The site on this DUF35 domain-containing protein from an unclassified Rhodococcus poses a problem of mixed chemistry. Its strands present valines, leucines, a proline and aromatic rings alongside a glutamate and an arginine, and its loops add histidines and more prolines. A binder must cover the nonpolar surface while accommodating the charged and polar groups.

Target sequence: MTDFPTPVRSTHDSAEFFDAARQGRLLLRRCSACGTVRAPHAPVCPACHESVHSTLDADGTGTLVSWSVVHRSPLPDVTGPYVVGVVETREGPWLPLRLLCAEDTTLHAGQRVSYTSAPTGEDGEPIIAGVPIAANQH

Starting nanobody (VHH): QVQLVESGGGLVQPRGSLRLSCAASGFSLEYFDVSWYRQAPGKEREMVSTIFAKDGSTNYSDSVKGRFTISRDNAKNTVYLHMNSLKPEDTAVYYCNAYYLLYSPWGQGTQVTVSS

Here is the predicted structure of the unmutated complex.
């Protein structure tokens, strides 16, 4: 797998997520009012609409929902092809992650995906990517 | 090619309506949470509405609740923002974001101008 070629930079809205990603942790949000777990990019709780949250790390592995091969990227200087998967976390949220696998890898729905820190460019933040787990890796 | 394109903005009278579109190509929008944001001149970008992929639930900021409706049409690979009872304070550039790769950049947006 090649490193993500374009540096990713945190913003004030995403600093907490990238701080965790540097440590290899996939940070999720937990609603302080109702306890619903949501994606780190979701500004409000989908169940009760409150914005106040705490954080938690995604545990273990996720489950692959869908994927696509991307041949062109909206990101500058990222050339294809690469694979993006939608991964269901054990905690509930669906997250879009770059999958670290060859574009011609055979994937299937329900396949396990582990989380890993992946570098981006020379001065960029690491991101969390997914590593598909082959069916015979129990 | 992976793209999200905002469209449907324009000039409208107060109490008027518009429908904004967030159209995706190169990937299926069905599996992604999609948010609409807006930014008026000199103001910070603010969340307007979100539709969640897993259960289809929706959320609205207090400033638009009851007036705007977000919806998803998977057959057209598009998310809509239906804006009713428009006010001058709704004047802004509207952006959609599907959080592609959890850090998706902002597009060009679509301008909504409510006169008077």
């Amino acid at each position: 797998m090649t490193d993500f070629p374009t540096p990713v930079r945190s913003t004030h809205d995403s600093a907490e997520f990238f701080d965790a990603a540097r440590q290899g942790r996939l940070l999720l949000r937990r609603c302080s009012a109702c306890g619903t777990v949501r994606a780190p990019h979701a500004p409000v709780c989908p169940a009760c609409h409150e914005s106040v949250h705490s954080t938690l790390d995604a545990d273990g592995t996720g489950t692959l929902v869908s994927w696509s091969v991307v041949h062109r990227s909206p990101l500058p200087d990222v050339t294809g092809p690469y694979v993006v998967g939608v991964v269901e976390t054990r905690e509930g949220p669906w997250l879009p992650l770059r999958l670290l696998c060859a574009e011609d890898t055979t994937l299937h729905a329900g396949q396990r995906v582990s989380y890993t820190s992946a570098p981006t460019g020379e001065d960029g933040e690491p991101i969390i990517a997914g590593v598909p787990i082959a069916a015979n890796q129990h | 090619q992976v793209q999200l394109v905002e469209s449907g903005g324009g000039l409208v009278q107060p109490r008027g309506s518009l429908r904004l579109s967030c159209a995706a190509s190169g990937f299926s929008l069905e599996y992604f949470d999609v948010s609409w944001y807006r930014q008026a001149p000199g103001k910070e970008r603010e969340m307007v509405s979100t539709i969640f992929a897993k259960d289809g639930s929706t959320n609205y900021s207090d400033s638009v609740k009851g007036r705007f409706t977000i919806s998803r049409d998977n057959a057209k690979n598009t998310v809509y923002l239906h804006m009713n009872s428009l006010k001058p304070e709704d004047t802004a550039v509207y952006y959609c974001n599907a959080y592609y790769l959890l850090y998706s950049p902002w597009g060009q947006g679509t301008q909504v101008t409510v006169s008077s």

All structures and binding outcomes here are computational predictions, and none has been measured experimentally. Residues are numbered sequentially along each chain, not by an antibody scheme. Each design is made from, and compared with, the best one so far, called the baseline.

## Design 1: Positions 100 and 105

Tyr100Arg with Pro105Leu, both in CDR3, is predicted to be strongly deleterious. In the baseline, Tyr100 rests on target Val84, while Pro105 makes no consistent contact. The variant cannot be placed reliably on the target. A charge beside nonpolar strand residues may be costly, but losing the proline could also alter the loop.

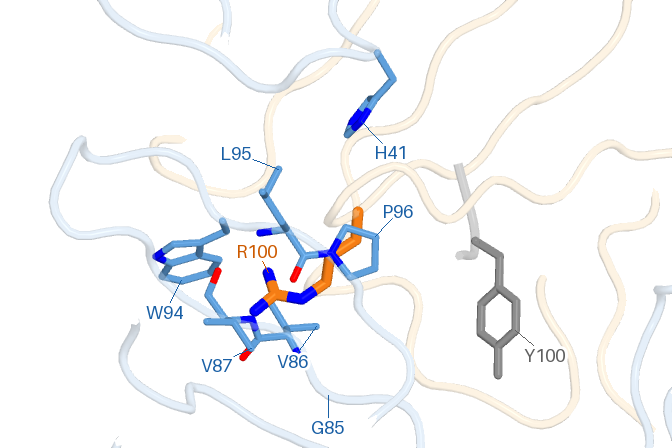
Tyr100Arg overlaid on the baseline pose near target Val86, Trp94 and Pro96, with the old side chain gray, the new one orange and target residues blue. The close-ups each come from a single predicted structure, whose polar contacts are dashed; the text follows the consensus of the predictions, so the two can differ.

## Design 2: Positions 54 and 100

Pairing Lys54Tyr in CDR2 with Tyr100Val is predicted to be highly deleterious. Lys54 forms a salt bridge with target Glu88, hydrogen-bonds to the backbone of target Gly92 and lies against target Trp94. Tyrosine cannot supply that charge, and valine at 100 has less reach toward target Val84. Either might explain why no dependable pose emerges.

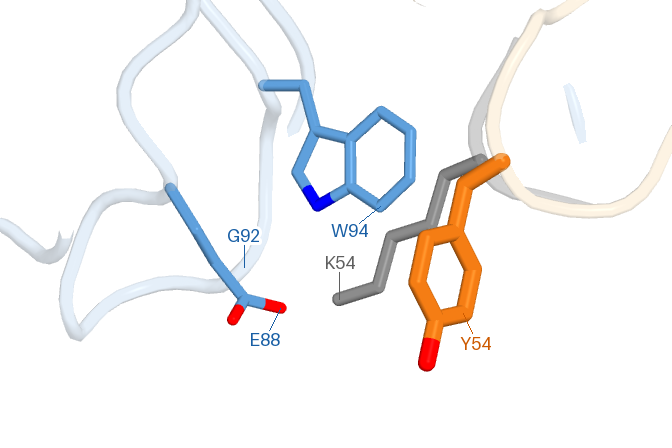
Lys54Tyr overlaid on the baseline pose beside target Glu88, Gly92 and Trp94.

## Design 3: Positions 52 and 54

The CDR2 replacements Phe52Val and Lys54Val are together predicted to be strongly deleterious. The baseline's Phe52 covers target Pro46, a typical pairing of an aromatic ring with proline. Valines remove both that ring and the charge facing target Glu88, a plausible reason why the binder's placement becomes uncertain.

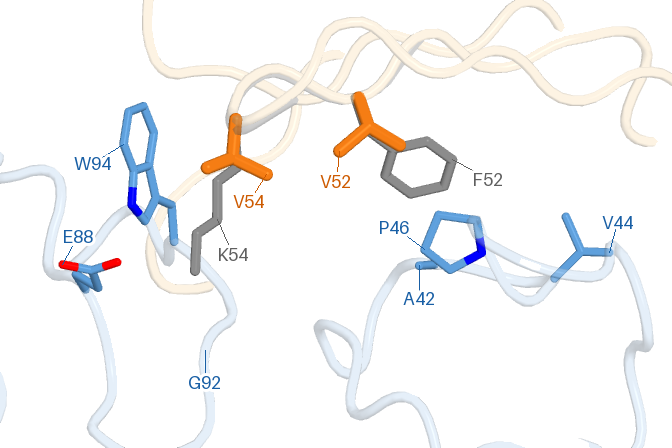
Phe52Val and Lys54Val superimposed on the baseline pose, with target Pro46, Glu88 and Trp94.

## Design 4: Positions 100 and 102

Tyr100Thr plus Leu102Thr is predicted to be deleterious. The binder shifts: residue 100 moves from target Val84 to Pro96, and residue 102 from target Phe17 and Pro96 to Ile127. Binder Trp106 gains target Thr11, but binder Tyr31 and Ala53 lose target Val65 and Trp94, respectively. Small, polar threonines probably cover this nonpolar surface less well.

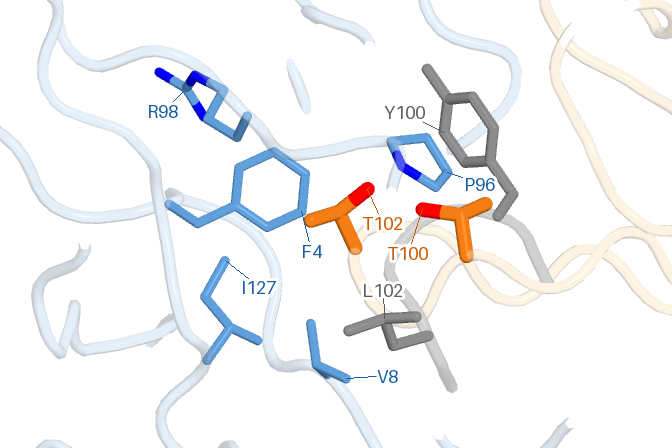
Tyr100Thr and Leu102Thr near target Pro96, Arg98 and Ile127, with the baseline overlaid on the new pose.

## Design 5: Positions 31 and 53

Combining Tyr31Leu in CDR1 with Ala53Phe in CDR2 is predicted to be deleterious. Tyr31 spans target Val65, Ser66, Val86 and Trp94, whereas leucine only grazes target Ser68, Val86 and Pro96. Phe53 keeps alanine's contact with target Trp94 and adds Val86. However, the pose moves, binder Phe32 leaves target Val86, and Lys54 loses its salt bridge and hydrogen bond. The added packing seems not to repay those losses.

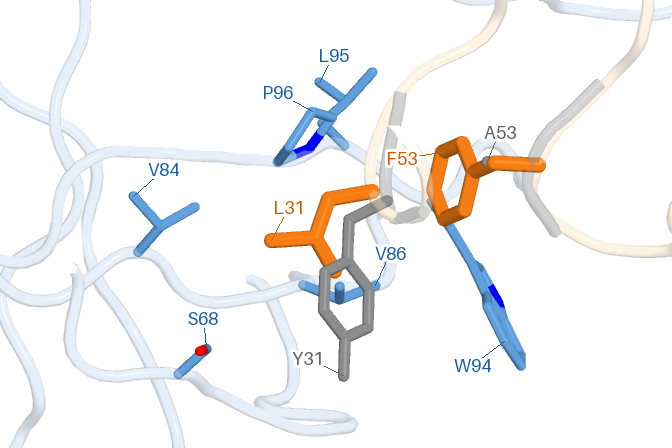
Tyr31Leu and Ala53Phe near target Ser68, Val86 and Trp94, with the baseline overlaid on the new pose.

## Design 6: Positions 31 and 54

Together, Tyr31Asp and Lys54Asp are predicted to be severely deleterious. No reliable pose results, so only the old contacts offer clues. Aspartate at 31 would put a charge where a ring covered the target's valines and Trp94, while aspartate at 54 would likely repel target Glu88.

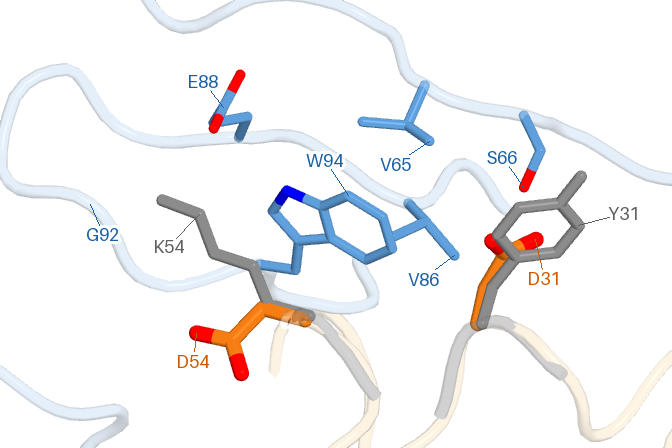
Tyr31Asp and Lys54Asp overlaid on the baseline pose, with target Val65, Val86, Glu88 and Trp94.

## Design 7: Positions 30 and 57

Glu30Arg in CDR1 with Ser57Thr in CDR2 is predicted to be beneficial, and both enter the baseline. Ser57 only brushes target Pro46, whereas threonine settles against it, plausibly through its extra methyl group. Residue 30 has no persistent target contact before or after, so the contacts cannot explain any effect of its charge reversal. Neither replacement can be credited alone.

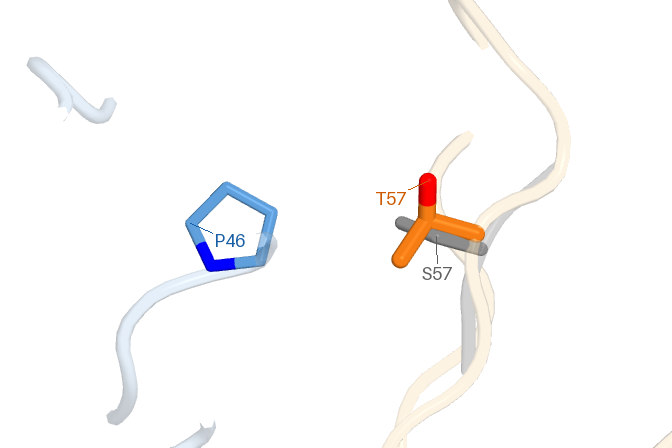
Ser57Thr beside target Pro46.

## Design 8: Positions 32 and 35

In CDR1, Phe32Leu with Ser35Asn is predicted to be strongly deleterious. Phe32 lies on target Val86 and Pro96, but leucine retains only Pro96. Residue 35 skims target Pro43 in either form. As the pose shifts, binder Asp33 loses its hydrogen bond to target His41, and binder Phe52 and Thr57 part from target Ala42 and Pro46. The ring at 32 may help position the neighbouring loops.

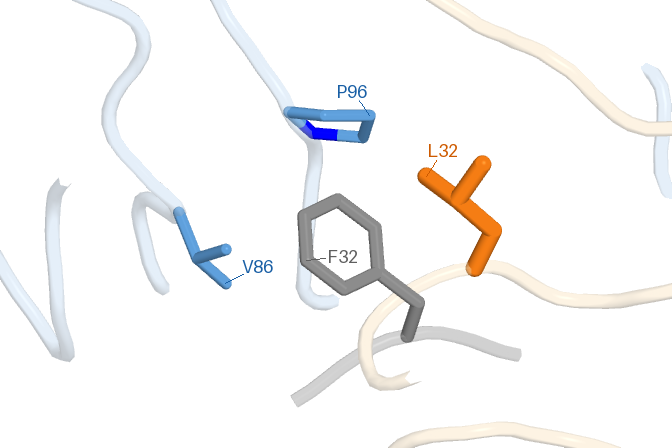
Phe32Leu with target Val86 and Pro96.

## Design 9: Positions 100 and 101

The CDR3 pair Tyr100Met and Leu101Pro is predicted to be beneficial, and both are carried forward. Tyr100 touches target Val70 and Val84 in the outgoing baseline, and methionine keeps Val84. Leu101 meets target Tyr82, Val84 and Arg98, while proline exchanges Tyr82 for target Pro96 and Leu97.

The pose adjusts so that binder Tyr99 reaches target Pro96, and binder Leu102 moves from target His41 and Pro96 to Tyr82 and Arg98. Proline may hold the loop in a shape that suits the strands, with flexible methionine fitting alongside, though their contributions cannot be separated.

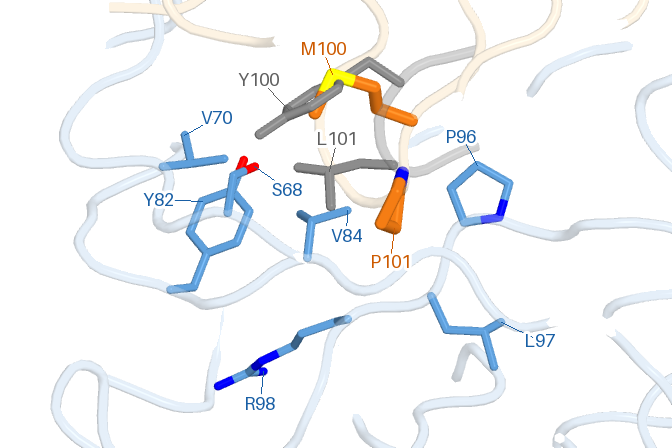
Tyr100Met and Leu101Pro among target Val70, Tyr82, Val84, Pro96, Leu97 and Arg98.

## Design 10: Positions 32 and 101

Phe32Leu with Pro101Ile is predicted to be highly deleterious. Residue 32 gives up target Val84 and Val86, and residue 101 gives up target Val84, Leu97 and Arg98. Each retains only target Pro96, which binder Tyr99 loses. Both new side chains are hydrophobic, which suggests that shape matters here as well as nonpolar character.

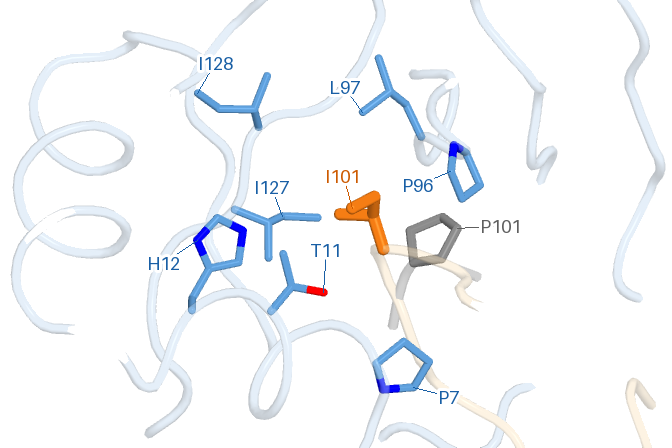
Pro101Ile near target Pro96, Leu97 and Ile127.

## Design 11: Positions 31 and 54

Introducing Tyr31Ile and Lys54Phe is predicted to be strongly deleterious. The variant, which finds no convincing pose, lacks the ring that covered target Val65, Ser66 and Trp94. Phenylalanine at 54 could in principle lie against that tryptophan, but cannot replace lysine's polar bonds to target Glu88 and Gly92.

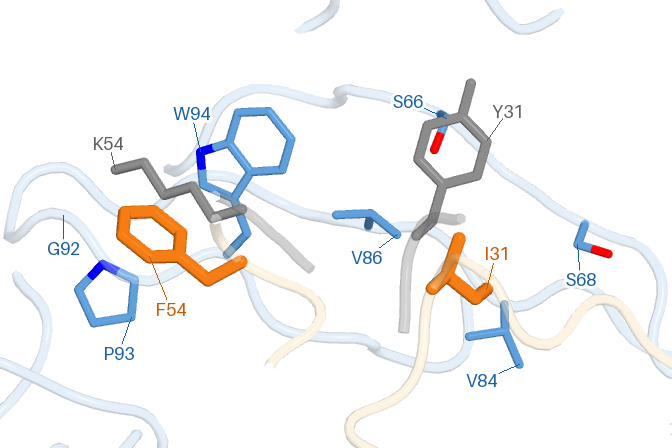
Tyr31Ile and Lys54Phe superimposed on the baseline pose near target Ser66, Val86, Gly92 and Trp94.

## Design 12: Positions 99 and 103

Tyr99Phe and Tyr103Ile, both in CDR3, are jointly predicted to be deleterious. Phe99 preserves tyrosine's contacts with target His41 and Pro96. Tyr103 lies along target Ser73, Pro74 and Leu75, whereas isoleucine makes only glancing contact with target Phe4 and Pro74. This points to position 103, although the lost hydroxyl at 99 could also matter.

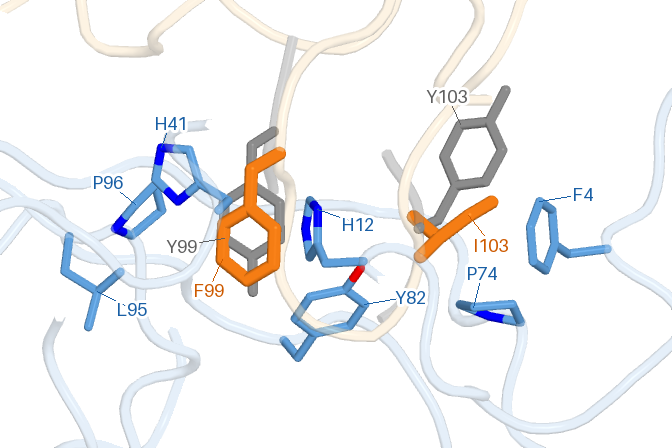
Tyr99Phe and Tyr103Ile with target Phe4, His41, Pro74 and Pro96.

## Design 13: Positions 31 and 99

The combination of Tyr31Thr and Tyr99Leu is predicted to be severely deleterious. It removes one ring from target Val65, Ser66 and Trp94 and another from target His41 and Pro96. The smaller side chains probably cannot span those patches, though the pose is too uncertain to assign new contacts.

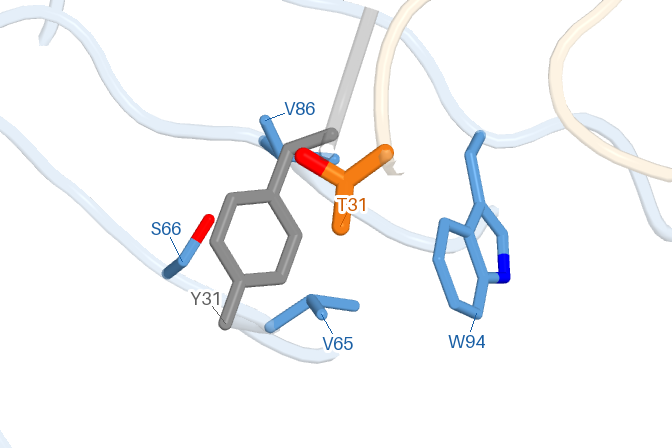
Tyr31Thr overlaid on the baseline pose beside target Val65, Ser66, Val86 and Trp94.

## Design 14: Positions 52 and 101

Phe52His alongside Pro101Thr is predicted to be strongly deleterious. In the baseline, Phe52 covers target Ala42 and Pro46, and Pro101 nestles against target Val84 and Pro96 through Arg98. The variant has no trustworthy placement, perhaps because both replacements add polarity at largely nonpolar contacts and threonine also loosens the backbone.

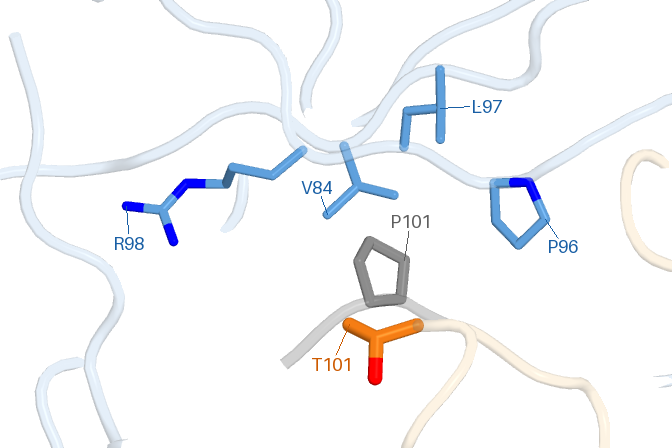
Pro101Thr overlaid on the baseline pose with target Val84, Pro96, Leu97 and Arg98.

## Design 15: Positions 31 and 100

Tyr31Phe with Met100Phe is predicted to be neutral, and the baseline stays unchanged. Phe31 keeps target Val65, Ser66 and Trp94 and adds Val86. Phe100 keeps target Val84 and adds Val70, while binder Tyr99 loses target Pro96. The hydroxyl at 31 appears dispensable in this pairing, and the extra contacts bring no net predicted gain.

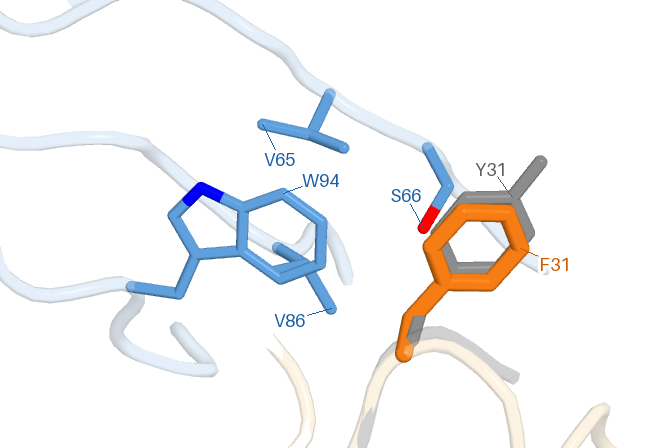
Tyr31Phe against target Val65, Ser66, Val86 and Trp94.

## The resulting design and the target's preferences

The best design carries Glu30Arg, Ser57Thr, Tyr100Met and Leu101Pro. It is predicted to be far better than the starting nanobody, with moderate confidence in its modelled interface.

Final sequence: QVQLVESGGGLVQPRGSLRLSCAASGFSLRYFDVSWYRQAPGKEREMVSTIFAKDGTTNYSDSVKGRFTISRDNAKNTVYLHMNSLKPEDTAVYYCNAYMPLYSPWGQGTQVTVSS

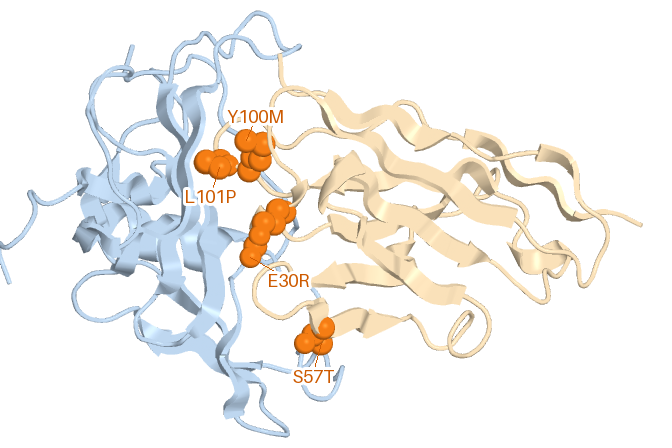
The whole final complex, with the target pale blue, the binder pale orange and side chains that differ from the start as orange spheres.

The predictions favor aromatic rings at binder positions 31 and 32, over the target's strand valines, Trp94 and Pro96. They also favor keeping Lys54 opposite target Glu88 and Gly92, and Phe52 with Thr57 around target Pro46. Binder Asp33 and Asn59 hydrogen-bond to target His41 and His49, but no alternatives to them are tested.

In CDR3, the favored pattern is a ring at 99, methionine or phenylalanine at 100, proline at 101, leucine at 102, and tyrosine at 103 against the target loop around Pro74. Designs with a nonaromatic residue at 31 or 32, no positive charge at 54, or threonine or arginine in the middle of CDR3 are all predicted to fare worse. Because every replacement comes paired with another, these preferences remain inferences about individual positions.